Target, a putative pre-16S rRNA nuclease from Bacillota: MQRIMSLDIGDKRIGIAVSDPLGITAQGLQTYTRTGDLDKDTQYIVELADKFRPVKLLFGMPRNMDGSYGFQSEKVRAFAEAVLKKWNGEHDYYDERLTTVAAERVLNQAELSWKKQRKVIDKVAASVILQDYLENVRNKEKSGGK

Starting design, a 76-residue minibinder: MTVEEAFERLREYMRKHGELGFYERQRRKYERLEEEGADEEELFVQLASMYVMAMRKIKDDEERERLKDDLAELAQ

Structure prediction before any mutation:
């Protein structure tokens, strides 16, 4: 049995979600505010992930609006690679552009304060990315039906 | 509106679109969080996640807008 921890890596904040041990549902865990010190930030992620072992890291990969990988995805990959220098467990990458945009659209209309909205949005986005991944795995295992 | 009233509509929409299994799994997660004493933000994050995923499963614009309005009211 293995949990999955998703990371929605932004410039200032990282949205984090984790699954149950059976990989059925995702739960938003926290929003981590980056210090700007790459070593300190990546160490935090590894230590957090260690609390949920056995765990797989899932890195959300953004795309430009035209579908290309650009400067933002290079930043995400650089951070992920720095995490992976300290992490010897499993990992994967997942395309999150459409999932994150959908979450932001819905939540912007929820009329939360902009400060609370940002942190809540980051957690929801990370959870939606992870849940979308889990549902895709589930759908591949089923024949027909829902 | 109450959370229960909102869930009744969400369940019906998910049933209509063949996604009742998804609804039941998410509903059980929400209930477990309540039983474990999750705070209001944590419960709202689970709730909002359910709604975002549900809206992506629905093609009908009116149904999606109604779910969006329900979520906005629950966020009040």
């Amino acid at each position: 049995m293995q949990r999955i921890m998703s990371l929605d890596i932004g410039d200032k904040r990282i949205g984090i979600a984790v699954s149950d041990p059976l990989g059925i549902t995702a739960q938003g865990l926290q929003t981590y505010t980056r210090t700007g010190d790459l070593d300190k930030d990546t160490q935090y992620i590894v230590e957090l992930a260690d609390k949920f072992r056995p765990v797989k890291l899932l890195f959300g990969m953004p795309r430009n609006m035209d579908g290309s990988y650009g400067f933002q995805s290079e930043k995400v990959r650089a951070f992920a690679e720095a995490v992976l220098k300290k992490w010897n467990g499993e990992h994967d990458y997942y395309d999150e552009r459409l999932t994150t945009v959908a979450a932001e659209r819905v939540l912007n209309q929820a009329e939360l304060s902009w400060k609370k909205q940002r942190k809540v949005i980051d957690k929801v986005a990370a959870s939606v990315i992870l849940q979308d991944y889990l549902e895709n795995v589930r759908n591949k295992e089923k024949s027909g039906g829902k | 509106m109450t959370v229960e009233e909102a869930f009744e509509r969400l369940r019906e929409y998910m049933r209509k679109h063949g996604e009742l299994g998804f609804y039941e799994r998410q509903r059980r997660k929400y209930e477990r969080l309540e039983e474990e004493g999750a705070d209001e933000e944590e419960l709202f994050v689970q709730l909002a996640s359910m709604y975002v995923m549900a809206m992506r499963k629905i093609k009908d614009d009116e149904e999606r807008e109604r779910l969006k309005d329900d979520l906005a009211e629950l966020a009040q």

The site combines a hydrophobic helical surface (target Ala103, Val106, Val120, Val124 and Val128), a polar edge (target Gln131, Asp132 and Glu135) and the stretch from target Ile24 to Gln27. Binder helix 3 lies across the middle, flanked by helices 2 and 4. All structures and outcomes here are computed, not measured in an assay.

## Mutant 1

Problem: True or false: Arg25Gln + Val52Ala + Lys68Arg strengthens predicted binding to the target.

Solution: False; predicted binding gets weaker. Binder Ala52 barely reaches the hydrophobic patch that valine covers, which may leave it underfilled. Binder Gln25 trades target Ile24, Glu135 and Arg138 for Thr25, while binder Arg68 keeps the hydrogen bond to target Gln109. The starting sequence remains the working design.

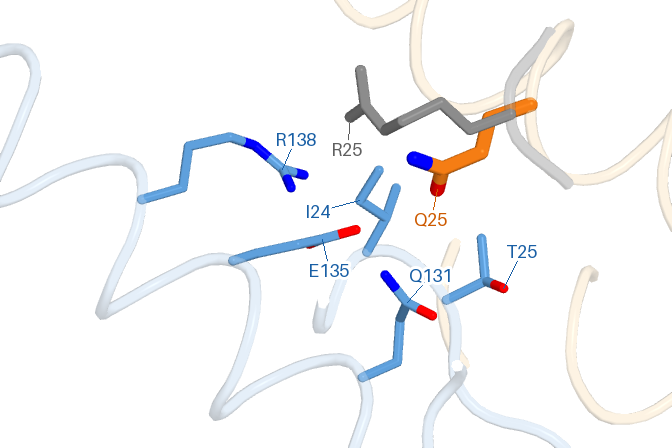
Arg25Gln, with the old side chain gray, the new one orange, and target residues including Ile24, Thr25 and Glu135 blue. These views use one predicted model apiece and draw its polar contacts as dashes; the text goes by what most predictions agree on, which may be fewer bonds.

## Mutant 2

Problem: True or false: Arg25Tyr + Leu33Tyr + Gln46Phe would cost the binder some predicted binding.

Solution: True, some predicted binding is lost. Binder Tyr25 still meets target Ile24 but cannot form a salt bridge, and binder Phe46 finds no lasting partner. Binder Tyr33 gains a hydrogen bond to target Gln27, yet binder Gln26 and Glu42 lose their hydrogen bonds, perhaps a poor exchange.

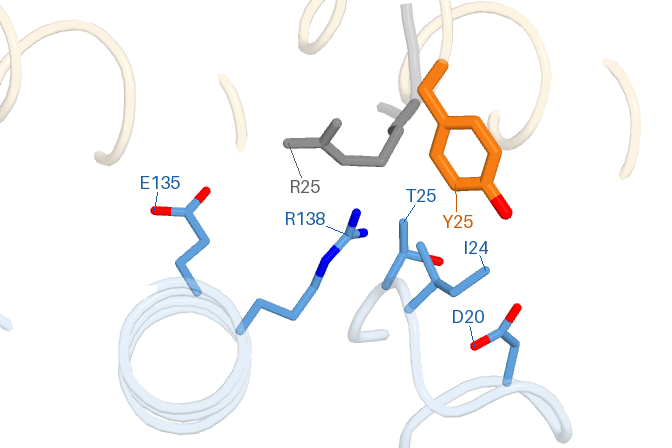
Arg25Tyr beside target Ile24, Thr25 and Glu135.

## Mutant 3

Problem: True or false: Leu33Asn + Glu41Arg + Arg56Glu would boost predicted affinity.

Solution: False; predicted affinity drops sharply. The mutant cannot be placed reliably, so its contacts are unknown. In the working design, binder Glu41 pairs with target Lys123 and binder Arg56 with target Asp132; reversing both charges plausibly turns attraction into repulsion.

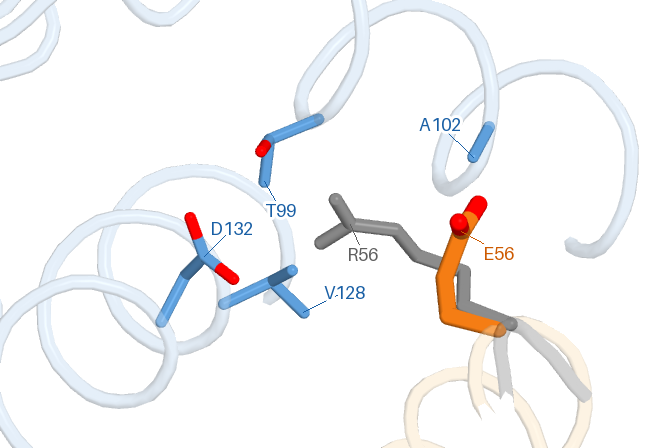
Arg56Glu, overlaid on the working design's pose, near target Thr99 and Asp132.

## Mutant 4

Problem: True or false: Met1Pro + Gln26Met + Val52Ile strengthens modelled binding.

Solution: True, modelled binding improves, and this becomes the working design. Binder Met26 replaces a hydrogen bond to target Gln131 with packing against target Thr25 and Gln131. Binder Ile52 brings an extra carbon to target Ala103, Val106 and Val128, possibly filling that patch better. Binder Pro1 makes no stable contact. No single replacement can be credited.

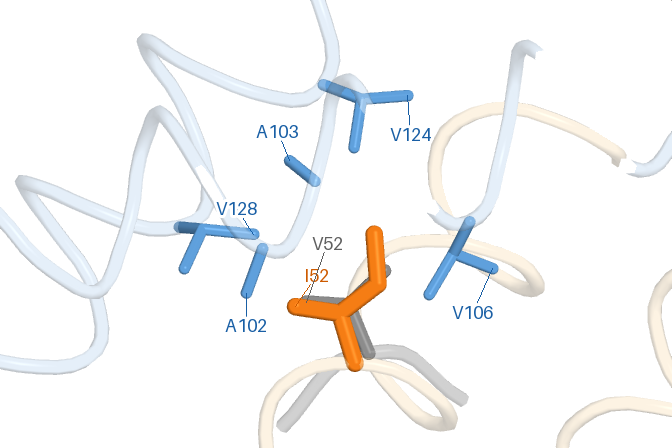
Val52Ile among target Ala103, Val106 and Val128.

## Mutant 5

Problem: True or false: Leu33Ser + Phe44Gln would cost the binder some computed binding.

Solution: True, the computed loss is large. Binder Phe44 rests against target Leu107, Leu112 and Val120, whereas glutamine reaches only target Trp114. Removing the ring from this hydrophobic cluster is the likelier cause, since binder Leu33 has only a glancing contact to lose.

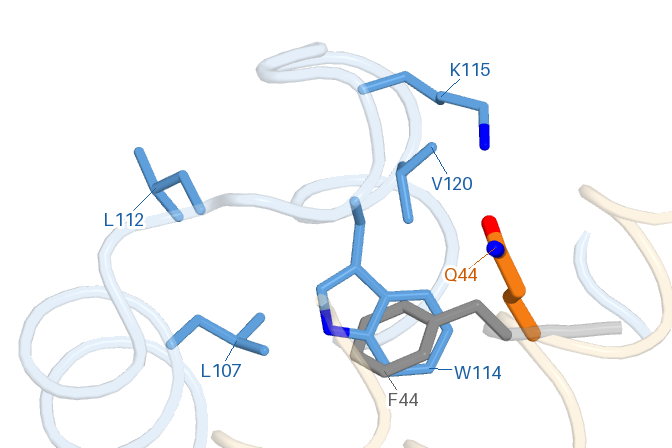
Phe44Gln near target Leu107, Leu112, Trp114 and Val120.

## Mutant 6

Problem: True or false: Arg25Ala + Met26Val + Ala75Leu would raise expected affinity.

Solution: False; expected affinity falls steeply. Both shortened side chains lose touch with the target, giving up its Ile24, Thr25, Gln131, Glu135 and Arg138, which probably loosens helix 2's hold. Binder Leu75 meets target Ala110 in place of Leu112.

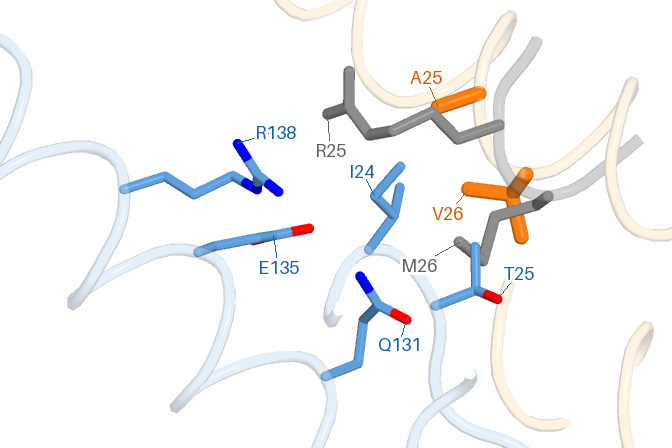
Arg25Ala + Met26Val opposite target Ile24, Thr25 and Gln131.

## Mutant 7

Problem: True or false: Phe44Trp + Ile52Met + Lys68Glu strengthens predicted binding.

Solution: False; predicted binding is essentially unchanged, and the working design stays. Binder Trp44 keeps target Leu107, and binder Met52 keeps target Ala103 and Val128, suggesting that both positions accept other large hydrophobic groups. Binder Glu68 swaps a hydrogen bond with target Gln109 for a salt bridge with target Arg105.

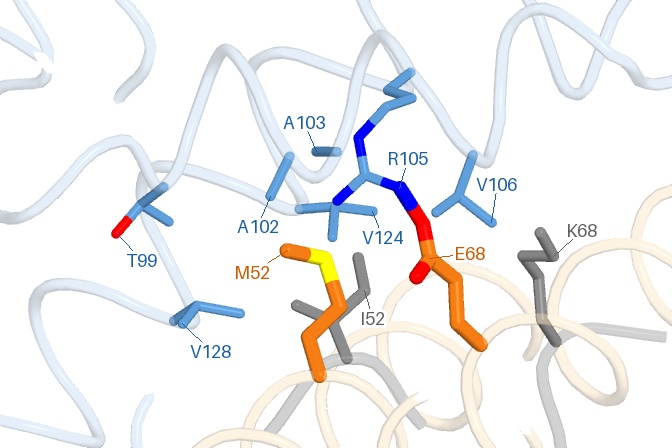
Ile52Met + Lys68Glu with target Ala103, Arg105, Val106 and Val128.

## Mutant 8

Problem: True or false: Phe22Leu + Arg25Leu + Met55Ser would cost the binder some modelled binding.

Solution: False; modelled binding is retained, though nothing is carried forward. Binder Leu25 keeps target Ile24 without the salt bridge to target Glu135, so that bridge appears dispensable. Binder Leu22 adds contact with target Gln131, perhaps offsetting binder Ser55's withdrawal from target Val106.

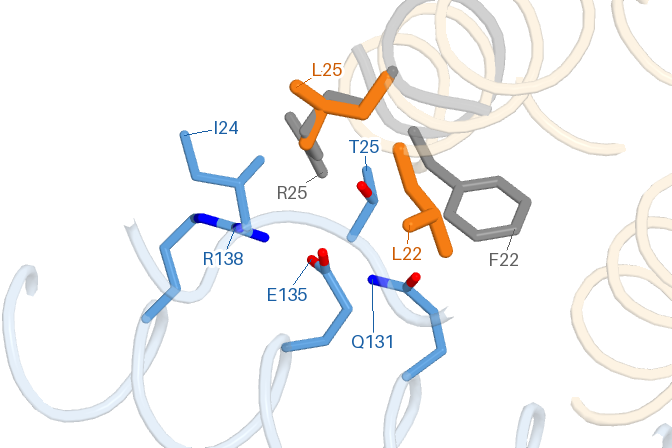
Phe22Leu + Arg25Leu beside target Ile24, Gln131 and Glu135.

## Mutant 9

Problem: True or false: Lys29Ala + Lys68Arg would boost computed affinity.

Solution: True, computed affinity goes up, and both replacements join the working design. Binder Ala29 keeps target Thr25 but loses the hydrogen bond to target Gln27. Binder Arg68 only grazes target Val106 and Gln109, without lysine's hydrogen bond. These contacts do not explain the gain.

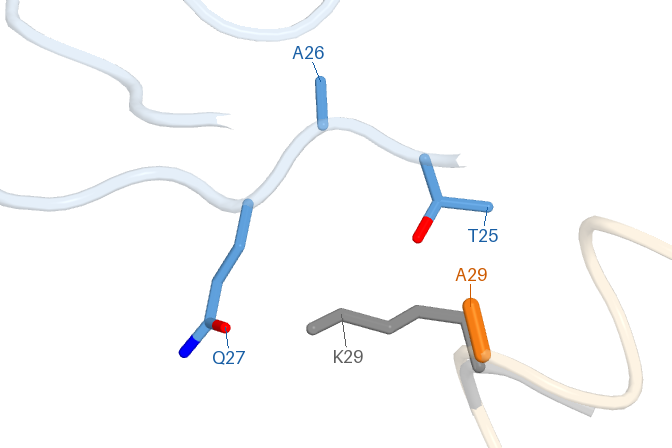
Lys29Ala next to target Thr25, Ala26 and Gln27.

## Mutant 10

Problem: True or false: Glu42Met + Gln46His + Met53Phe strengthens predicted binding.

Solution: False; predicted binding weakens. Binder Met53 lies against target Val128, Gln131 and Asp132, but phenylalanine meets target Glu135 instead, and binder Ser49 loses its hydrogen bond to target Ser127. A rigid ring may fit here less well than a flexible chain. Binder positions 42 and 46 remain marginal.

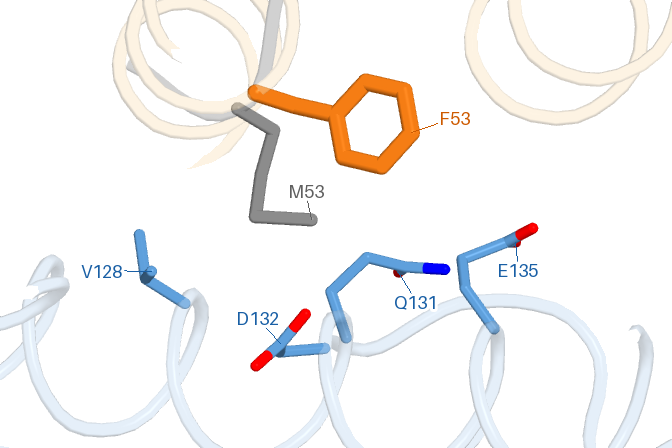
Met53Phe near target Val128, Gln131, Asp132 and Glu135.

## Mutant 11

Problem: True or false: Ser49Tyr + Met53Tyr + Leu71Lys would cost the binder some expected binding.

Solution: True, a large loss is expected. Binder Tyr49 hydrogen-bonds to target Gln131 instead of Ser127, while binder Tyr53 hardly reaches the target. In helix 4, binder Lys71 has no lasting partner, and binder Ala72 and Ala75 lose their packing. Two bulky rings may be wedging the surfaces apart.

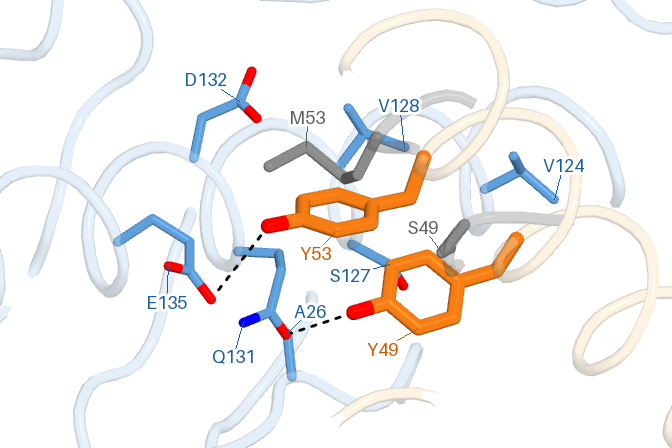
Ser49Tyr + Met53Tyr facing target Ser127, Val128, Gln131 and Asp132.

## Mutant 12

Problem: True or false: Met14Leu + Ser49Thr + Arg56Lys would raise predicted affinity.

Solution: True, predicted affinity rises, and the working design takes all three. Binder Thr49 keeps the hydrogen bond to target Ser127 and adds packing against target Ser127, Val128 and Gln131, a plausible benefit of its extra methyl group, though it is not tested alone. Binder Lys56 preserves the salt bridge to target Asp132, and binder Lys57 gains one to target Glu135. Binder Leu14 lies outside the interface.

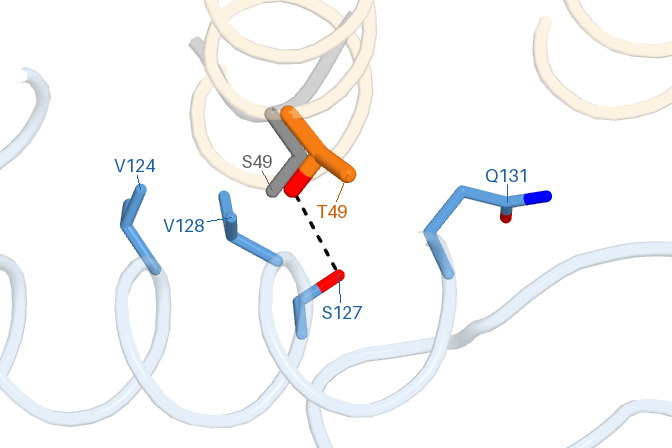
Ser49Thr against target Ser127, Val128 and Gln131.

## Mutant 13

Problem: True or false: Gln46Phe + Lys56Ile strengthens modelled binding.

Solution: False; modelled binding hardly changes, and neither replacement is kept. Binder Ile56 exchanges the salt bridge with target Asp132 for contact with target Thr99, while binder Phe46 settles against target Thr25. New packing may compensate for the lost charge pair.

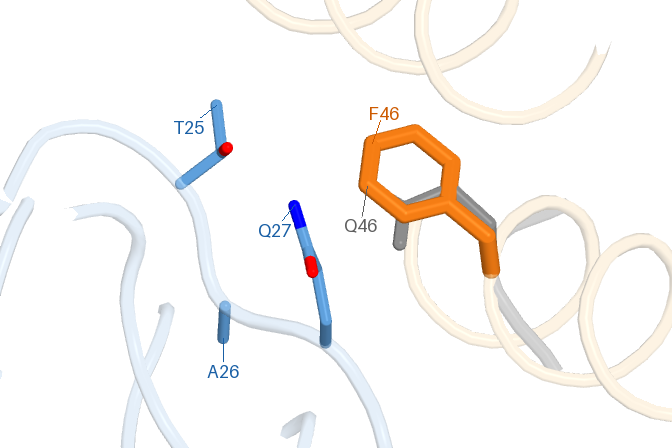
Gln46Phe beside target Thr25, Ala26 and Gln27.

## Mutant 14

Problem: True or false: Arg68Lys + Ala75Ser would cost the binder some computed binding.

Solution: False; computed binding holds, and the working design stands. Binder Lys68 keeps target Val106 but drops the hydrogen bond to target Gln109. Binder position 75 trades a backbone hydrogen bond with target Ser113 for a bond to the backbone of target Ala110. The level result hints that Lys29Ala matters more than Lys68Arg in mutant 9.

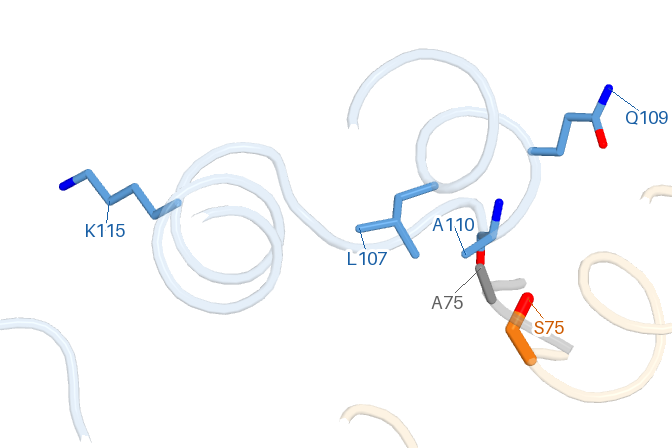
Ala75Ser near target Leu107, Gln109 and Ala110.

## Mutant 15

Problem: True or false: Met26Gln + Arg28Glu + Lys59Pro would boost predicted affinity.

Solution: False; predicted affinity stays level, so none is adopted. Binder Gln26 recovers its hydrogen bond to target Gln131, apparently a fair substitute for methionine's packing. Binder positions 28 and 59 have no stable target contact before or after.

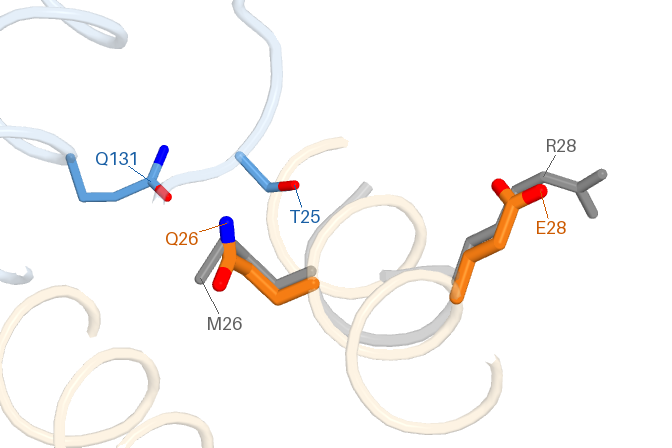
Met26Gln + Arg28Glu with target Thr25 and Gln131.

## Mutant 16

Problem: True or false: Phe44Met + Ala48Gln + Ala75Ser strengthens expected binding.

Solution: False; expected binding gets weaker. Binder Met44 loses the ring's contacts with target Leu107, Lys115 and Val120. Binder Gln48 keeps target Val124 and reaches target Leu107, but its polar amide may suit that surface poorly. Binder positions 68 and 75 also lose hydrogen bonds.

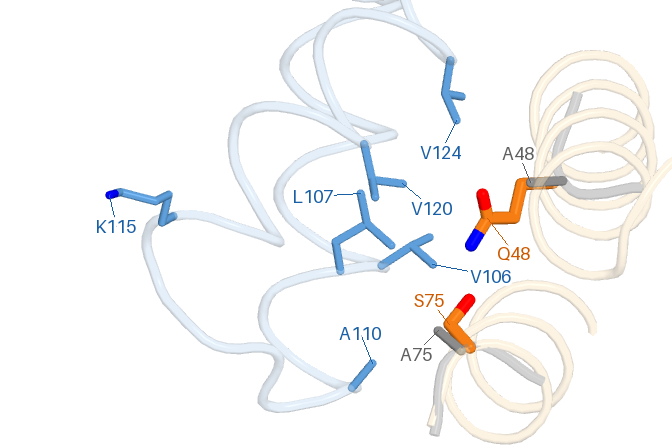
Ala48Gln + Ala75Ser among target Leu107, Ala110 and Val124.

## What the target wants

The best design is mutant 12, with far better predicted binding than the start. It carries Met1Pro + Met14Leu + Gln26Met + Lys29Ala + Ser49Thr + Val52Ile + Arg56Lys + Lys68Arg.

Final sequence: PTVEEAFERLREYLRKHGELGFYERMRRAYERLEEEGADEEELFVQLATMYIMAMKKIKDDEERERLRDDLAELAQ

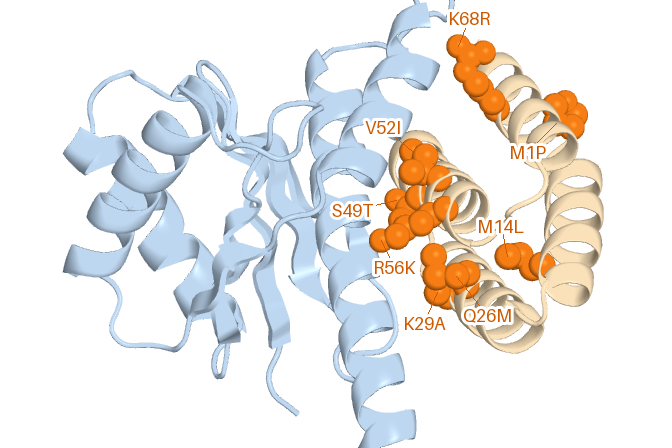
The final complex, with the target pale blue, the binder pale orange and side chains that differ from the start as orange spheres.

Because replacements come in groups, each preference is an inference. The predictions favor an interface carried by binder helix 3: an aromatic ring at 44 against target Leu107, a small hydroxyl-bearing threonine at 49 for target Ser127, isoleucine or methionine at 52 over target Ala103 and Val128, and flexible methionine at 53. Around this core, binder Glu41 and Lys56 complement target Lys123 and Asp132, although isoleucine is tolerated at 56.

On the binder's flanks, the predictions favor arginine or leucine at 25, methionine or glutamine at 26 and alanine at 29, while 68 accepts either charge. They disfavor reversing the charges at 41 and 56 together, shortening both 25 and 26, removing the ring at 44, shrinking 52 to alanine, and crowding 49 and 53 with aromatic side chains.